Side-chain swaps in a nanobody against the iron donor protein CyaY

A tryptophan on a β-strand marked the site on CyaY, an iron donor protein from Burkholderiales, where the starting nanobody was modelled. All structures and binding outcomes described here were computational predictions, not measurements.

Target sequence: MAHSDSPAQRLTLNDLDYHQRTHAILAAVEKHLDRWLEEDVVDIDSQRNGGLLELKLPGGSAIILNTQPPLQELWLACRAGGYHFACMADAAHPQGQWRDTKTGALFTEVLAQALSDQAGMALTLDLPQ

Starting nanobody: EVQLVESGGGLVQPGGSLRLSCAASGGTSSYIMSGWFRQAPGKEREFVAAILLSDGKTAYADSVKGRFTISADNSKNTAYLQMNSLKPEDTAVYYCAKLGRSSLWDWGQGTLVTVSS

Backbone model:
């Protein structure tokens, strides 16, 4: 993969696109929770307030997702720590993916790990970017 | 035992300002986030503002953006909410909350803010 060596570049989204993409992510998370409940996989409640989504895990722990429009970031707070993600493009993903601004880790992977850790079972996610 | 104590609530006219404080006392706790929530009469508790303690980044509910500012002083285990340009719809009991490393919330008992002429 000779040309995937270029560093990912932070995209600047217009405000509407930022809002639509981040709220689609939050909605997709809510859909996963509903499906898991319907399929008797796990009962994770959520509460949505605008760009903030609180996930209430079995046992009482929480995961917080929050949008940050002035920075064009998406936040995650969980037992393992606090993280912030930006939309990062490269040749393979010119539309961008949400990646940790410090480590480059994918938002979907970090969130899936946090959910799995705090639910005590393996959970996977398929989220839009 | 850790206790969160809010202060700074009261009666204020529309357009006025208040500064809320939330101090943690009674032990050693490691927090990842401090936040403010509010509950108006007859409504569900809603998110107002949050700050990540590792790097100081903030988030706000749309209804308060540009009017409210959250900050924290980690050396004092204290979070602040500066509330400017207050409106009657900001009337609520304001709760401080802190998310610990176990991902459990500690909550204060609340402080009343009334915005009325």
């Amino acid at each position: 993969m000779a040309h995937s060596d270029s560093p990912a570049q932070r995209l600047t989204l217009n405000d509407l696109d930022y809002h639509q993409r981040t709220h689609a992510i939050l909605a997709a998370v809510e859909k996963h929770l509903d499906r898991w409940l319907e399929e008797d996989v796990v009962d994770i409640d959520s509460q949505r307030n605008g760009g903030l989504l609180e996930l209430k895990l079995p046992g009482g722990s929480a995961i917080i997702l929050n949008t940050q429009p002035p920075l064009q970031e998406l936040w995650l707070a969980c037992r393992a720590g606090g993280y912030h993600f930006a939309c990062m493009a490269d040749a393979a993903h010119p539309q961008g993916q949400w990646r940790d601004t410090k480590t480059g880790a994918l938002f979907t992977e970090v969130l899936a790990q946090a959910l799995s850790d705090q639910a005590g079972m393996a959970l996977t996610l398929d989220l839009p970017q | 035992e850790v206790q969160l104590v809010e202060s700074g609530g009261g009666l204020v006219q529309p357009g006025g300002s208040l500064r809320l404080s939330c101090a943690a006392s009674g032990g050693t706790s490691s927090y990842i986030m401090s936040g403010w929530f509010r509950q108006a009469p007859g409504k569900e508790r809603e998110f107002v503002a949050a700050i990540l303690l590792s790097d100081g980044k903030t988030a706000y509910a749309d209804s308060v953006k540009g009017r409210f500012t959250i900050s924290a002083d980690n050396s004092k285990n204290t979070a602040y909410l500066q509330m400017n340009s207050l409106k009657p719809e900001d009337t609520a009991v304001y709760y401080c909350a802190k998310l610990g490393r176990s991902s459990l919330w500690d909550w204060g008992q609340g402080t009343l803010v009334t915005v009325s002429s």

Residues were numbered sequentially along each chain, without an antibody numbering scheme. The target tryptophan, W75, lay against L52 and K57 of the binder's CDR2, while CDR3 met the target strand bearing S61, A62 and I64. Each variant was built on and compared with the best design so far, called the reference.

Variant 1. The CDR3 swap R101Y weakened the modelled interaction and was dropped. The arginine had only grazed target R79, and the variant could not be placed reliably, so the contacts did not explain the loss.

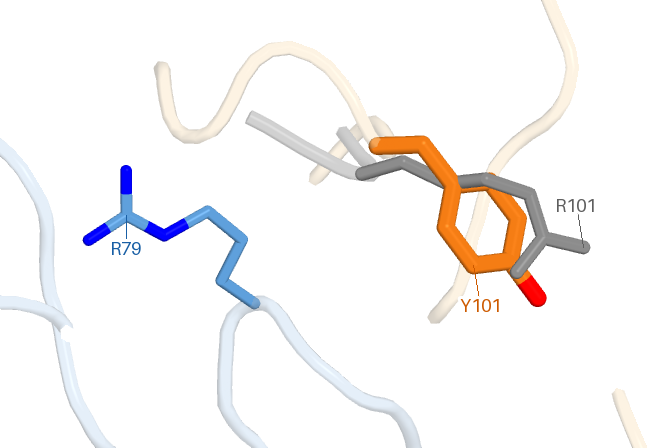
R101Y is shown near target R79, with the variant laid onto the reference pose (old side chain gray, new one orange, target residues blue). In every panel, a dashed line is a polar contact in that particular model; the description keeps to bonds found in a majority of the models.

Variant 2. I32M, in CDR1, was predicted to be deleterious and was not kept. The isoleucine had rested against target A77. No dependable pose emerged for methionine, although its longer, more flexible chain may have suited that spot less well than a compact, branched one.

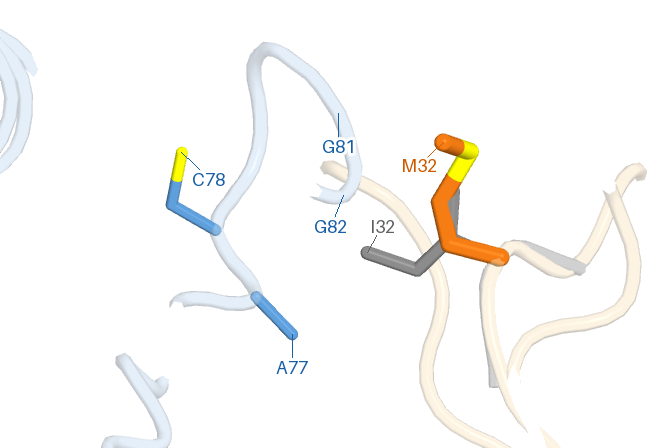
I32M is overlaid on the reference pose beside target A77, C78, G81 and G82.

Variant 3. Together, L52T and D55L in CDR2 and W105F in CDR3 underperformed in silico, leaving the starting design as the reference. Binder L52 had touched target W75, D55 had hydrogen-bonded to target H84, and W105 had hydrogen-bonded to target E54 while leaning on I64. The new pose was uncertain. Leucine and phenylalanine side chains cannot form those hydrogen bonds, but no single swap could be blamed.

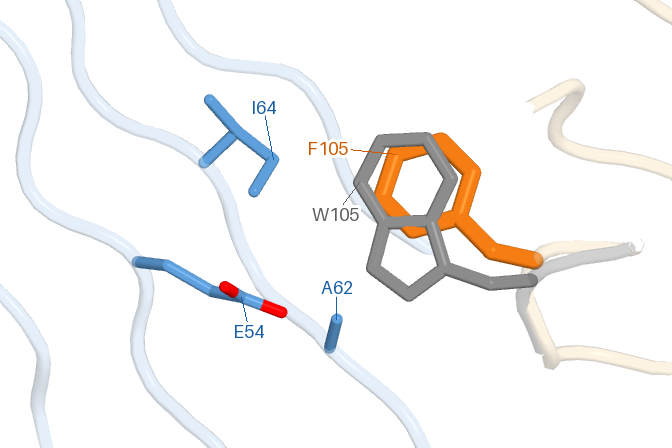
W105F is overlaid on the reference pose with target E54, A62 and I64.

Variant 4. With L52M in CDR2 and L99F and R101Y in CDR3, the modelled interface improved, and all three swaps were carried forward. M52 kept the contact with target W75 and also reached G82 and H84. Where L99 had merely skimmed target A62, I64 and A77, F99 sat against all three and C78. Y101 remained marginal, near target R79, A80 and G81. Binder I32 and D55 gained packing against target G81 and H84, respectively, while binder S103 lost a side-chain hydrogen bond to the target A62 backbone. Fuller coverage of the sheet by methionine and phenylalanine was a plausible cause, though neither was tested alone.

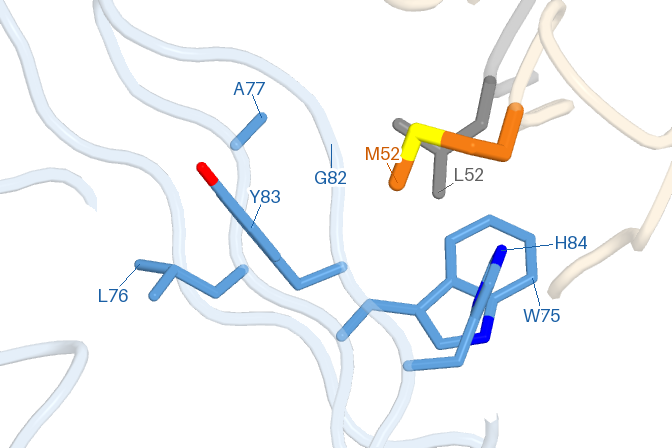
L52M is shown among target W75, A77, G82, Y83 and H84.

Variant 5. S103G, in CDR3, was predicted to boost binding and entered the reference. Serine had contacted target S61 and R79 and hydrogen-bonded to the R79 backbone. Glycine retained only the existing backbone-to-backbone hydrogen bond with target A62. The contacts alone did not account for the gain; perhaps glycine let the loop settle more easily against the strand.

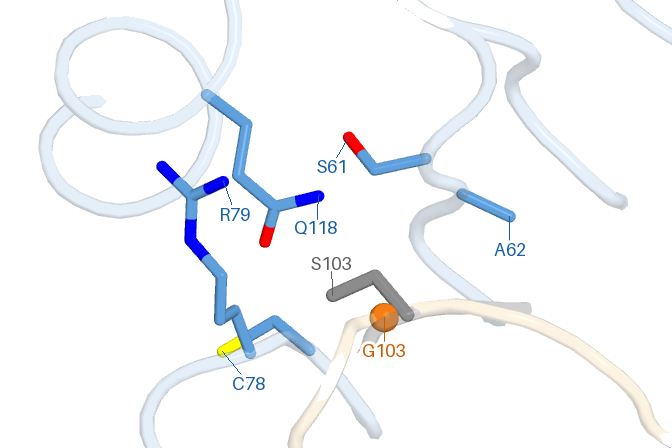
S103G is shown with target S61, A62, C78, R79 and Q118.

Variant 6. The modelled interaction became much weaker with the CDR3 swap S102W, which was discarded. Serine had made only glancing contact with target S61 and R79, and the variant had no trustworthy pose. The bulky indole may have crowded the loop or altered its shape.

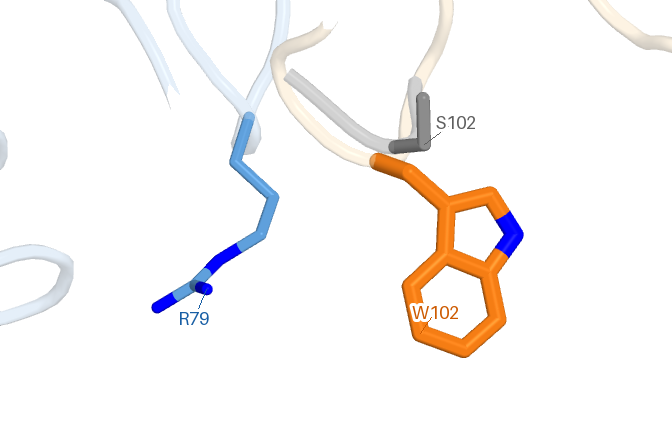
S102W is shown near target R79.

Variant 7. D55H, in CDR2, was predicted to diminish binding sharply, so aspartate stayed. It had both packed against and hydrogen-bonded to target H84, whereas histidine lay against target W75. Binder M52 lost target G82 and H84, and binder A59 lost target W75. New contacts from binder Y101 to target G81 and binder L104 to target S61 apparently did not offset this disruption of CDR2.

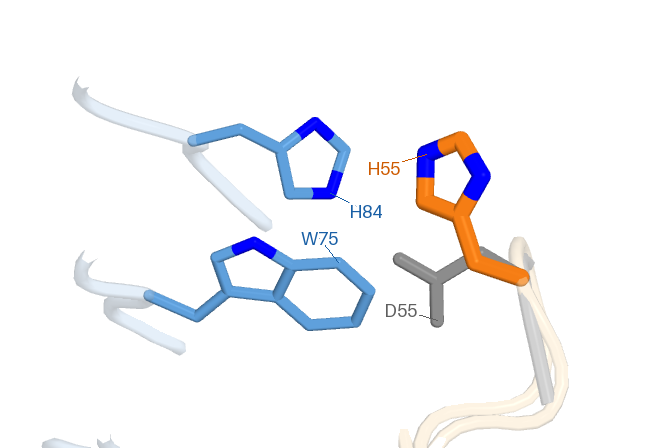
D55H is shown with target W75 and H84, with the earlier binder laid onto the new pose.

Variant 8. W105L, in CDR3, outperformed the reference in silico and was adopted. Leucine gave up the tryptophan's hydrogen bond to target E54 but packed against both E54 and I64. Binder M33 gained target W75, and binder F47 moved from target L52 to Q68. Binder M52 lost target H84, while binder K57 approached the similarly charged target R10. These mixed changes suggested that the hydrogen bond was dispensable and that a smaller side chain let the binder reseat.

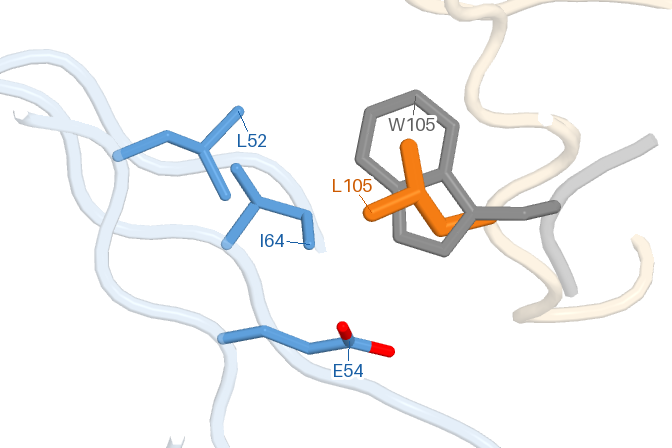
W105L is shown beside target L52, E54 and I64.

Variant 9. The CDR1 swap I32V was predicted to be beneficial and was retained. In the reference, isoleucine touched target G81; valine touched both A77 and G81, although binder M33 lost target I64. As valine is branched like isoleucine but one carbon smaller, it may have nestled more closely against these small residues.

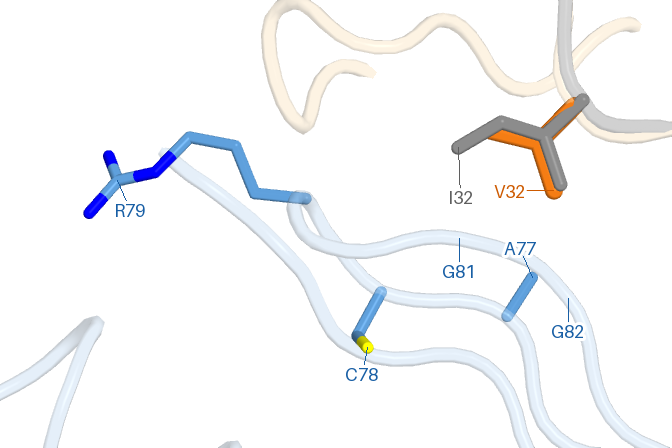
I32V is shown with target A77, C78, R79, G81 and G82.

Variant 10. With Y101W in CDR3, the modelled interface deteriorated markedly, and tyrosine was kept. It had only brushed target R79, A80 and G81, whereas tryptophan packed against G81. This firmer contact left the large loss unexplained.

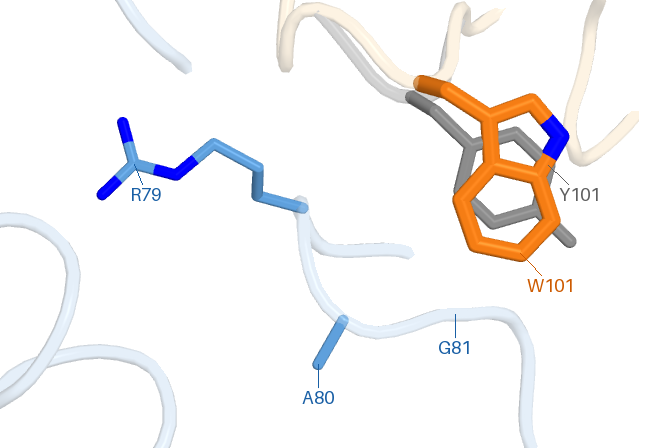
Y101W is shown near target R79, A80 and G81.

Variant 11. G103Y, in CDR3, was predicted to be strongly deleterious and was rejected. Tyrosine preserved the backbone hydrogen bond to target A62 and added contact with R79, but binder V32 lost target G81 and binder M52 lost target Y83. Accommodating the ring may have displaced the other loops.

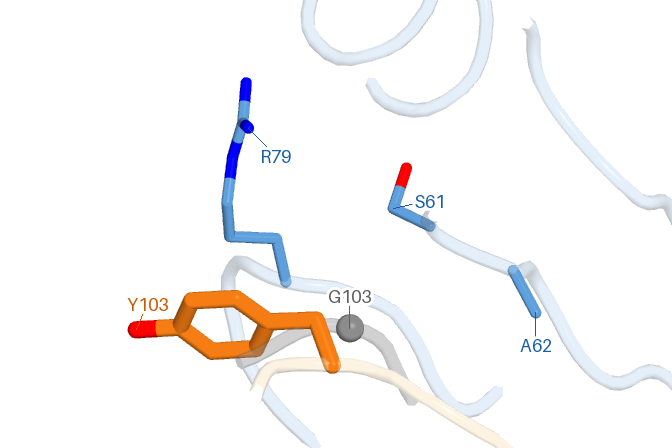
G103Y is shown with target S61, A62 and R79.

Variant 12. G103F underperformed by a wide margin in silico, leaving the reference unchanged. Glycine's backbone hydrogen bond to target A62 disappeared, and phenylalanine found no lasting partner. Binder F99 also lost target A62 and A77, and binder D62 lost target P70, although binder A59 gained target L71. Bulk here seemed to pry CDR3 from the sheet.

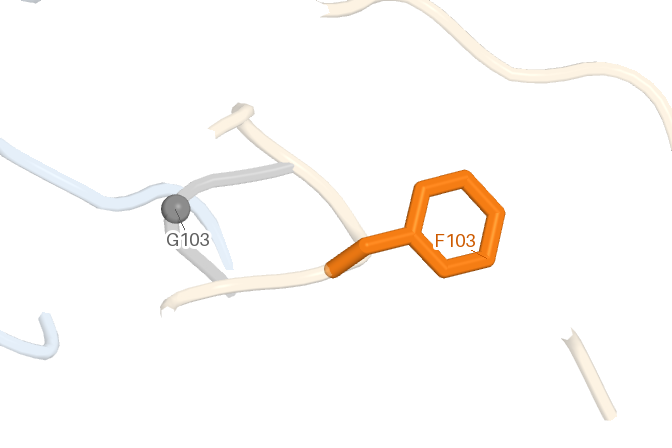
G103F is shown with the earlier binder laid onto the new pose and no target residue close enough to draw.

Variant 13. The CDR2 swap D55Y greatly weakened the modelled interaction and was set aside. In this reference, aspartate hydrogen-bonded to target H84 and formed a salt bridge with target K102; tyrosine simply lay against both. Binder M52 lost target Y83, and binder K57 moved away from target R10. Aromatic packing was probably a poor substitute for the carboxylate's polar interactions.

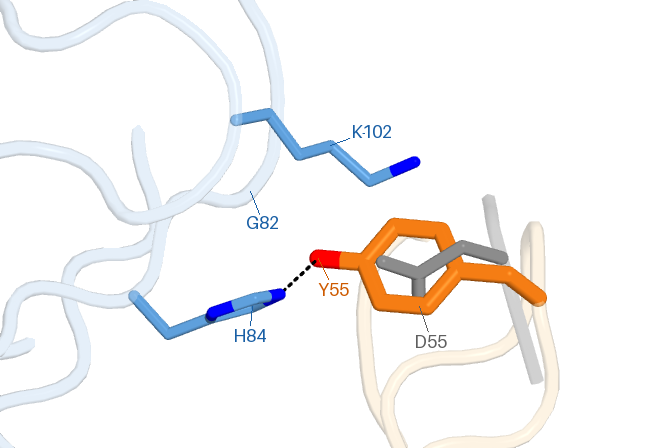
D55Y is shown beside target G82, H84 and K102.

Variant 14. A59V, in CDR2, was predicted to diminish binding, and alanine remained. Valine kept alanine's contacts with target Q68 and W75 and added P70 and L71, but binder framework residue D62 lost target P70. The larger side chain may have gained its contacts at a neighbour's expense.

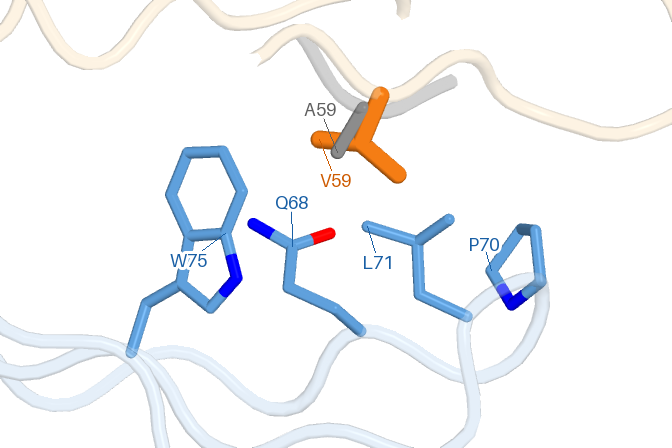
A59V is shown among target Q68, P70, L71 and W75.

Variant 15. The modelled interface deteriorated severely with G103Q in CDR3, and the swap was dropped. Glycine had hydrogen-bonded through its backbone to target A62, whereas the variant could not be positioned with confidence. Alongside the serine, tyrosine and phenylalanine results, this suggested little room for a side chain, whether polar or aromatic.

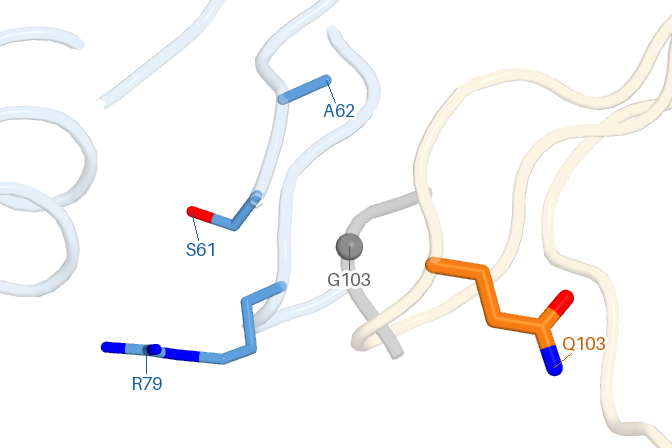
G103Q is shown with target S61, A62 and R79.

The best design overall was variant 9, which carried I32V, L52M, L99F, R101Y, S103G and W105L. It far outperformed the starting nanobody in silico, and its interface was predicted with confidence.

Final sequence: EVQLVESGGGLVQPGGSLRLSCAASGGTSSYVMSGWFRQAPGKEREFVAAIMLSDGKTAYADSVKGRFTISADNSKNTAYLQMNSLKPEDTAVYYCAKFGYSGLLDWGQGTLVTVSS

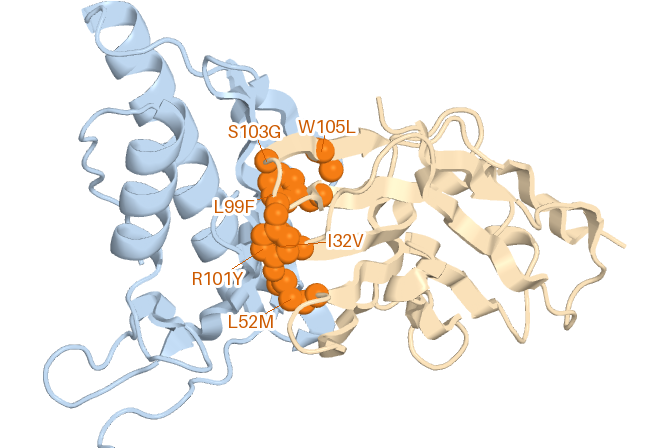
The final complex is shown with the target in pale blue, the binder in pale orange and side chains that differ from the start as orange spheres.

For this target, the predictions favored a binder that spread well-fitted nonpolar side chains across the sheet. Binder F99 covered target A62, I64, A77 and C78, and binder M52 covered target W75, G82 and Y83, although their benefit was seen only jointly and alongside Y101. Smaller aliphatic residues were preferred elsewhere on the binder: valine at 32 against target A77 and G81, alanine at 59 against target Q68 and W75, and leucine at 105 against target E54 and I64.

The favored polar anchors were binder D55, facing target H84 and K102, and binder G103, pairing its backbone with target A62. Binder K57 formed a salt bridge with target E73 but was never varied. The predictions argued against replacing the binder's aspartate at 55, adding a side chain at 103, placing tryptophan at 101 or 102, or enlarging 32 or 59, even where a larger residue made new contacts.